Shaping a nanobody against an archease domain-containing protein

An aspartate on a helix of the target, an archease domain-containing protein, faces the CDR2 loop of a nanobody and forms hydrogen bonds with both its backbone and a serine side chain. Around the aspartate and farther along the helix lies a largely nonpolar surface. All structures and binding outcomes described here come from computed models of the complex, not from measurements.

Target sequence: MRKNFEHTADIGIEIESPTLSEAFQEVSLSFSEIITGGSLPEVLTSKEVFLESDNLDSLLVDFLSYLIVLFDTDDFIAGSAKLEISKKNSFQIAGKLVGETYNQDKHGYGVEIKAISYHQLLVQEGPPAHLRVILDL

Starting nanobody: EVQLVESGGGVVQPGGSLRLSCAASGFTLSDYGMYWYRQAAGIERELIATILLFGSRIYVDSVKGRFTISRDNSENTMYLQMNSLRAEDTGLYYCARPVGPLSGLLYWGQGTLVTVSS

Residues are numbered sequentially along each chain, without an antibody numbering scheme, which makes that aspartate D62. In the binder's CDR2, L52, L53, F54 and I58 rest on the surface around it. In CDR3, the backbone of binder L102, S103 and G104 hydrogen-bonds to another target aspartate, D72. Each mutant is compared with the reference, the best design so far, which at first is the starting nanobody.

The first mutation is F54→M. The binder's phenylalanine lies against target S58, V61 and Y118, while its backbone bonds to D62. The mutant is predicted to bind far better and becomes the reference. Methionine keeps the backbone bond and packs against S58, V61 and D62, and new hydrogen bonds join the backbone of binder L53 to target S65 and that of binder G55 to D62. A flexible nonpolar chain probably lets the loop settle closer than a rigid ring allows.

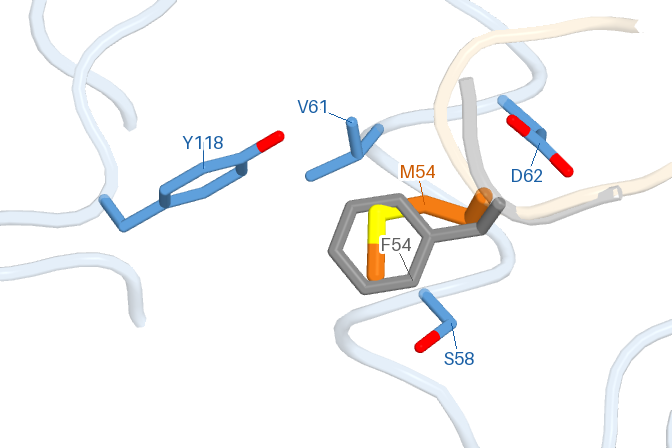
F54→M, with the old side chain in gray, the new one in orange, and target S58, V61, D62 and Y118 in blue. Here and below, any dashes link polar atoms that lie close in one sampled model; only those that persist from model to model count as bonds in the text.

Next door, L53→H replaces a binder leucine that touches target V61 and S65 and bonds through its backbone to D62 and S65. The change is computed to be strongly unfavorable. No reliable binding pose emerges, so the histidine's contacts are unknown. A polar, flat ring may be a poor substitute for leucine against the methyl groups of V61.

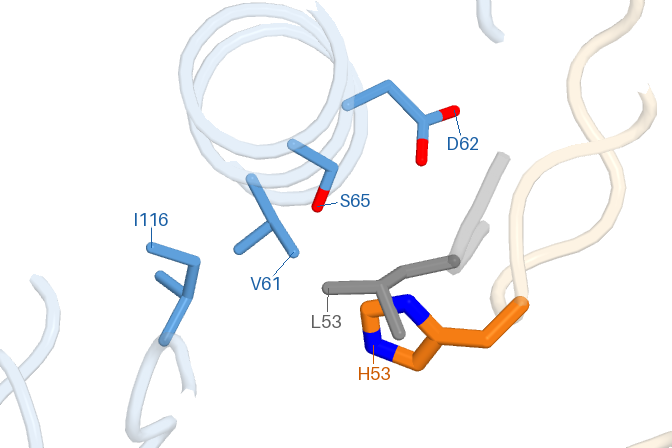
L53→H beside target V61, D62, S65 and I116.

G55→K adds a long, positively charged side chain where the binder's glycine offers a backbone hydrogen bond to target D62. This mutant is expected to be a much weaker binder. Despite their opposite charges, the lysine only grazes D62, and the backbone bond is gone. Glycine can adopt backbone angles that are costly for other residues, and this turn may depend on them.

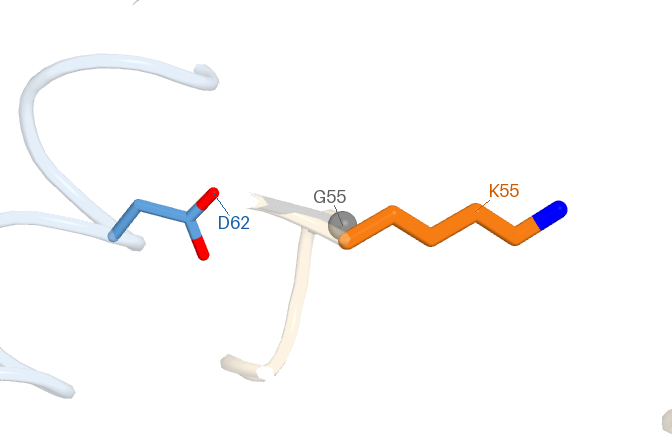
G55→K and target D62.

Binder L52 sits among target L51, D62, S65 and Y66, and L52→Y puts an aromatic ring in its place. Predicted binding is far worse, and the nanobody can no longer be placed with confidence. The likely difficulty is that a space suited to leucine cannot take the longer, stiffer tyrosine.

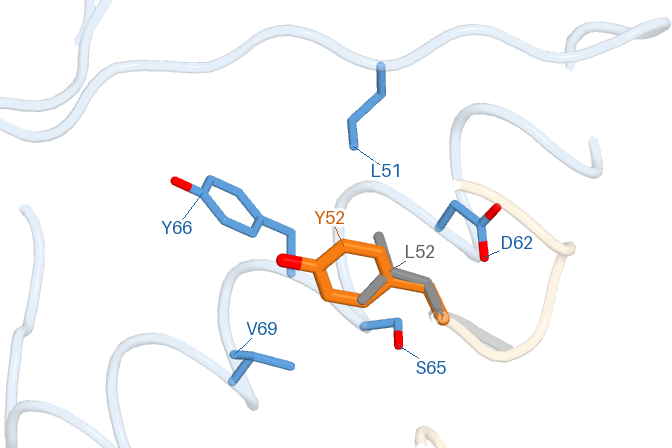
L52→Y laid onto the reference pose, with target L51, D62, S65, Y66 and V69.

In CDR3, P101→F exchanges a binder proline that contacts target I68 and K114. The mutation is computed to be favorable, and the reference now carries both M54 and F101. Phenylalanine covers target I68, I113, K114 and A115, and its backbone forms a hydrogen bond with the backbone of I113. The gain plausibly comes from burying more nonpolar surface and from freeing the main chain, which proline constrains and leaves without an amide hydrogen.

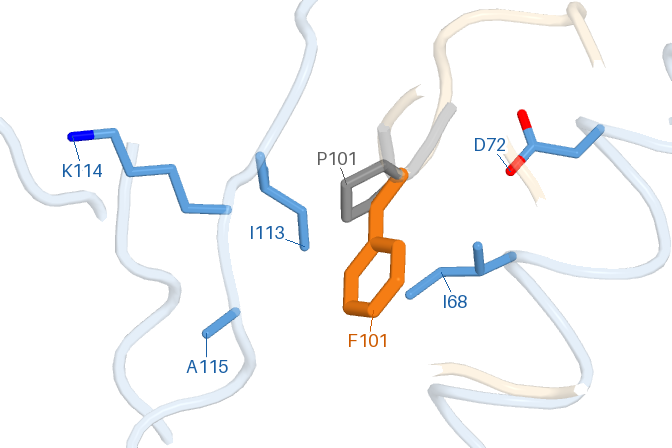
P101→F among target I68, D72, I113, K114 and A115.

M54→D places a carboxylate where the binder's methionine, in the current reference, touches target S58, V61, D62 and Y118. The mutant is predicted to bind far worse, and its pose is uncertain. Aspartate would give up nonpolar contact and bring a negative charge close to D62, either of which could unseat the loop.

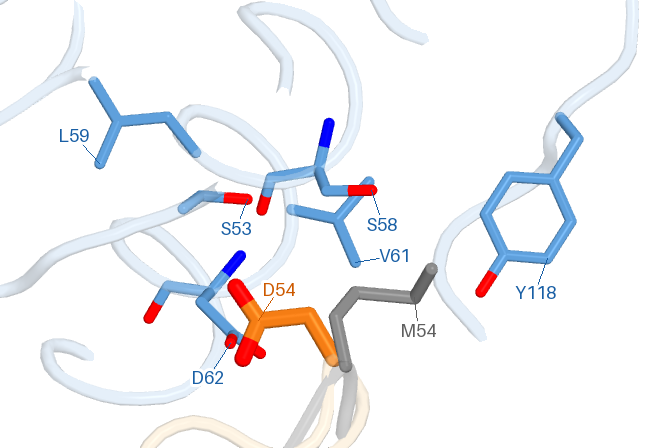
M54→D laid onto the reference pose, near target S58, V61, D62 and Y118.

M54→F returns the starting residue to that same patch, now with F101 present in the binder. The reversal is computed to be highly unfavorable. The ring reaches target S58, V61 and Y118, but binder L52 loses its contact with target L51, and binder L53 loses its backbone bond to S65. As in the first comparison of these two residues, the ring seems to exact its cost through its neighbors.

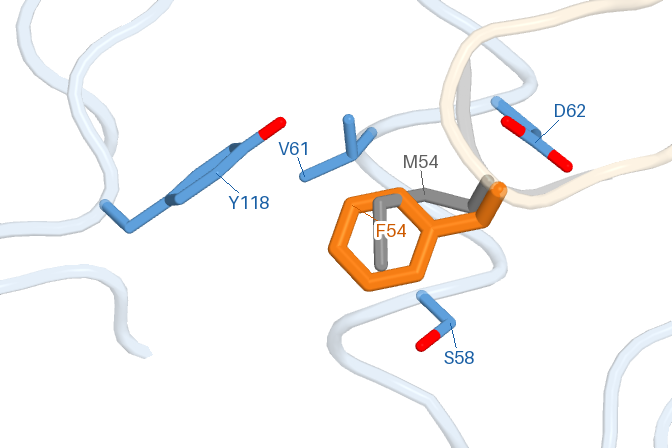
M54→F with target S58, V61, D62 and Y118.

F101→L substitutes a smaller aliphatic side chain for the binder ring that lies on target I68, I113, K114 and A115. A weaker binder is expected. Leucine touches the same residues, but the backbone hydrogen bond to I113 disappears. Leucine has an amide hydrogen, so the mere absence of proline appears insufficient: the ring may also help position the main chain.

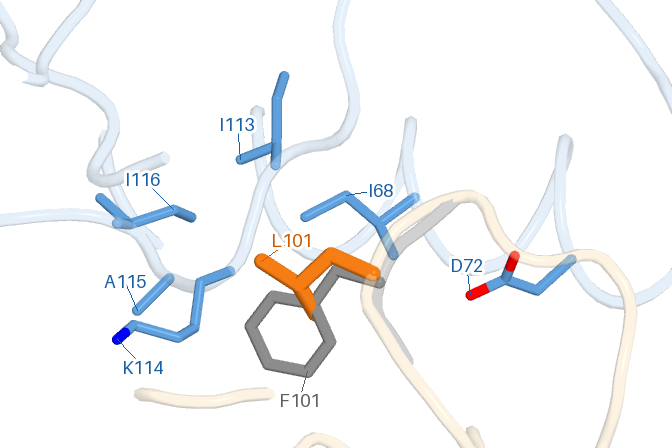
F101→L near target I68, I113, K114 and A115.

In CDR1, G33→P alters a binder glycine that has no consistent contact with the target. This mutant is predicted to bind better, and P33 joins M54 and F101 in the reference. The proline ring rests on target V69. It probably helps by covering more of that nonpolar side chain, and it may also stiffen the loop, lowering the entropic cost of binding.

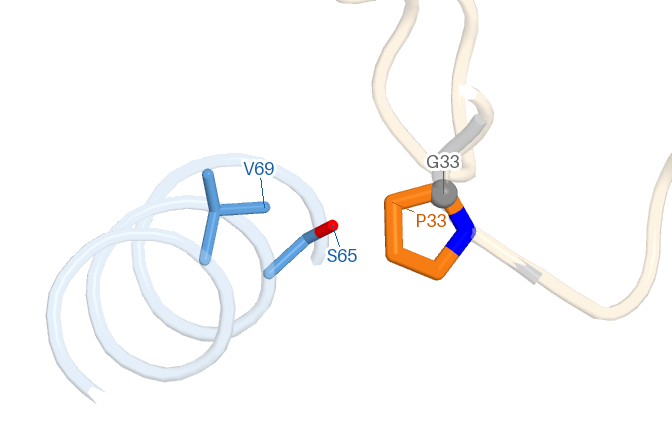
G33→P beside target S65 and V69.

G104→Y installs a large side chain on a CDR3 glycine whose backbone bonds to target D72. The computed effect is strongly unfavorable. Tyrosine finds new partners in the target's F71, D75 and Y102, but its backbone no longer bonds to D72. Binder F101 also loses its bond to target I113, and binder S103 its contact with target E112. The added packing apparently comes at the price of displacing the loop.

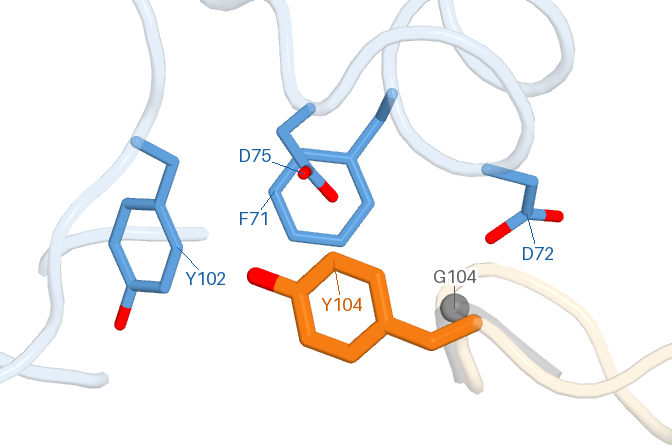
G104→Y with target F71, D72, D75 and Y102.

Binder S56 hydrogen-bonds to the backbone of target E52 and engages D62 through both side chain and backbone. With S56→I, the nanobody is expected to be a far weaker binder, and the models offer no trustworthy pose. Isoleucine has no hydroxyl to bridge these polar groups, and its branched bulk would probably crowd them as well.

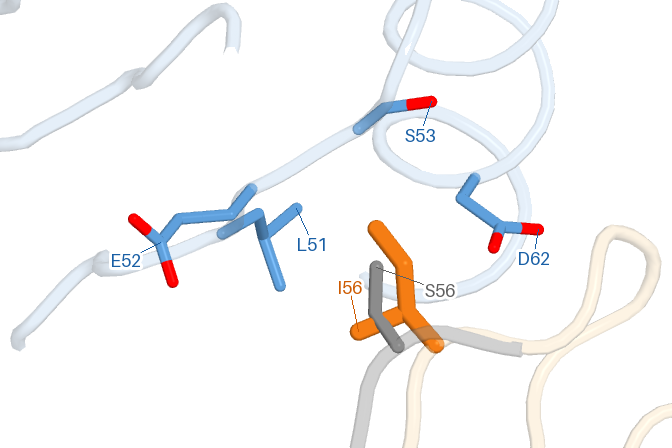
S56→I near target L51, E52, S53 and D62.

F101→I replaces the binder phenylalanine, which now lies against target I68, I113 and A115 and retains its backbone bond to I113. The mutant is predicted to bind much worse. Isoleucine contacts I68, I113 and K114 without that bond. Binder G55 also lets go of target D62, and binder S103 of target E112. Branching close to the backbone may hinder the loop conformation that phenylalanine supports.

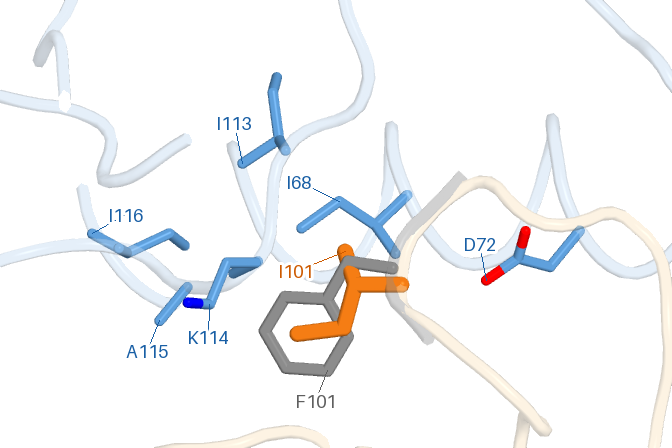
F101→I among target I68, I113, K114 and A115.

L52→R brings a positive charge to the binder position enclosed by target L51, D62, S65 and Y66. It is computed to be very unfavorable, with no dependable arrangement of the complex. Although arginine could in principle pair with D62, its length and its need for solvation probably suit this partly nonpolar recess poorly.

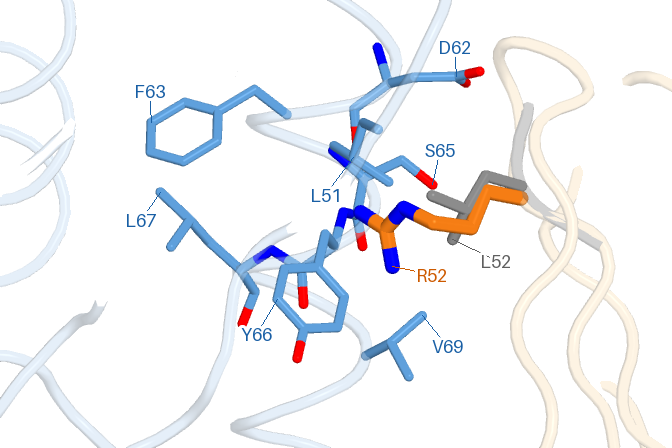
L52→R laid onto the reference pose, with target L51, D62, S65 and Y66.

L102→G removes a binder side chain that nestles among target F31, I35, I68, F71 and V111. Binding is predicted to be far worse. Glycine preserves the backbone bond to D72 but none of the packing, and the contacts of binder L53 and S103 change too, with loss of the hydrogen bond to target S65 and the packing on E112. Leaving a hydrophobic pocket empty is the most likely cause.

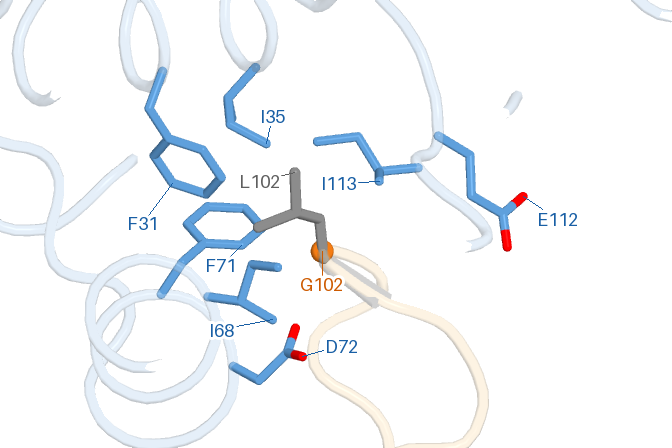
L102→G with target F31, I35, I68, F71 and D72.

L52→D swaps the binder leucine between target L51, D62, S65 and Y66 for an acid of roughly similar shape. This mutant is expected to be a much weaker binder, and its placement on the target is unresolved. Excess size cannot be the explanation here. Lost hydrophobic contact and repulsion from D62 are more plausible.

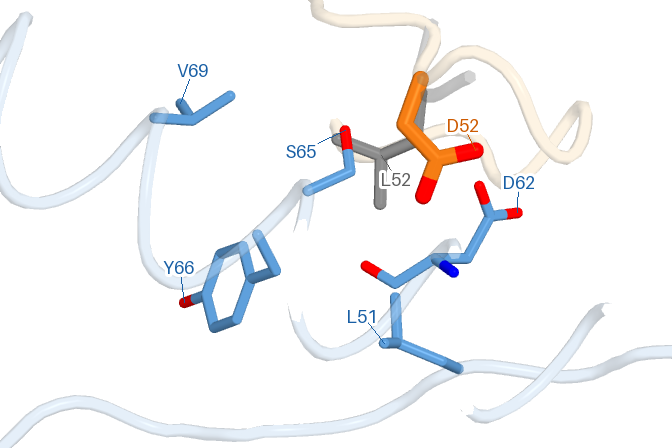
L52→D laid onto the reference pose, near target L51, D62, S65 and Y66.

T50→I makes a CDR2 residue that touches target V69 larger and fully nonpolar. The mutation is computed to be about neutral, so the reference keeps threonine. Isoleucine also touches V69 and gains no other partner, which suggests that either branched side chain serves and that the hydroxyl matters little.

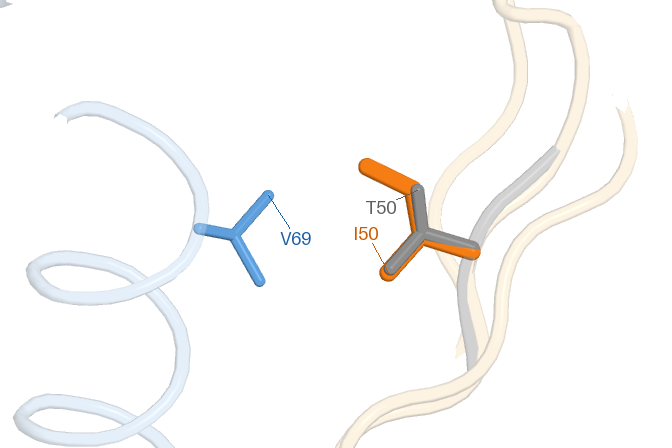
T50→I and target V69.

F101→P restores the starting proline in place of the binder ring on target I68, I113 and A115. The mutant is predicted to bind far worse. Proline touches I68, I113 and K114 but makes no backbone bond to I113. Binder L53 loses its bond to target S65, and binder S103 its contact with E112. Of the residues tried at 101, only phenylalanine secures the I113 bond, which may explain its advantage.

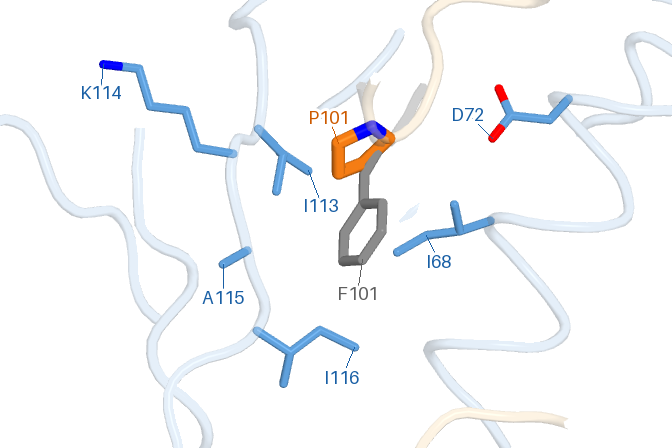
F101→P beside target I68, I113, K114 and A115.

L52→Y is now made with P33 present, again replacing the binder leucine that contacts target L51, D62, S65 and Y66. Once more it is computed to be strongly unfavorable, and no convincing pose results. The change in CDR1 seems to have made no room for tyrosine.

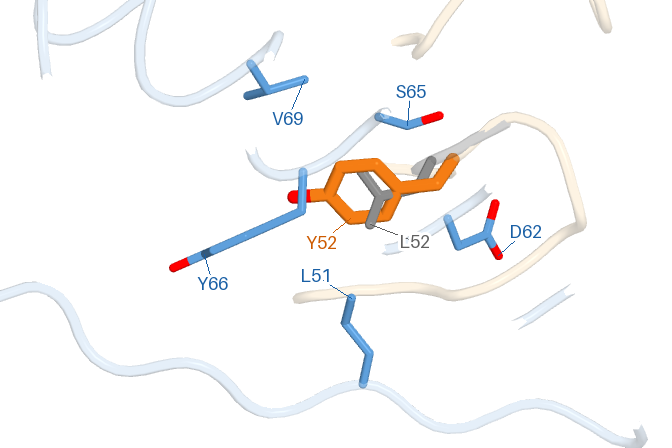
L52→Y with target L51, D62, S65, Y66 and V69.

The best design overall combines G33→P, F54→M and P101→F. Its interface is modelled with confidence, and it is predicted to bind far better than the starting nanobody.

Final sequence: EVQLVESGGGVVQPGGSLRLSCAASGFTLSDYPMYWYRQAAGIERELIATILLMGSRIYVDSVKGRFTISRDNSENTMYLQMNSLRAEDTGLYYCARPVGFLSGLLYWGQGTLVTVSS

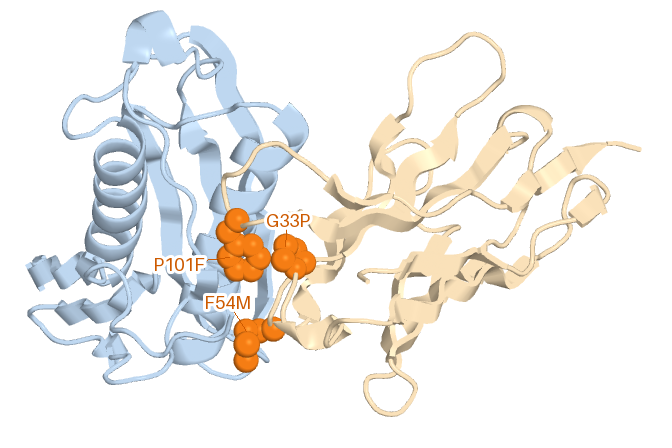
The final complex, with the target in pale blue, the binder in pale orange, and the side chains of P33, M54 and F101 as orange spheres.

The predictions favor a binder that meets target D62 and D72 with hydrogen bonds, mostly from its backbone, and surrounds them with well-fitted nonpolar side chains. Around D62, this means leucines at binder positions 52 and 53, a flexible methionine at 54, glycine at 55 and the small hydroxyl of serine at 56. Around D72, it means phenylalanine at binder position 101 to lie along target I113 and A115, leucine at 102 to fill the hydrophobic pocket, and glycine at 104. Between these regions, target V69 is best covered with proline at binder position 33, while position 50 accepts threonine or isoleucine.

The same predictions argue against the charged residues tried at binder positions 52, 54 and 55, aromatic rings at 52 through 54, added bulk at 55, 56 or 104, and smaller side chains at 101 or 102. A substitution is best judged by what happens to the whole loop, because a side chain can keep or extend its own contacts while the backbone hydrogen bonds around it are lost.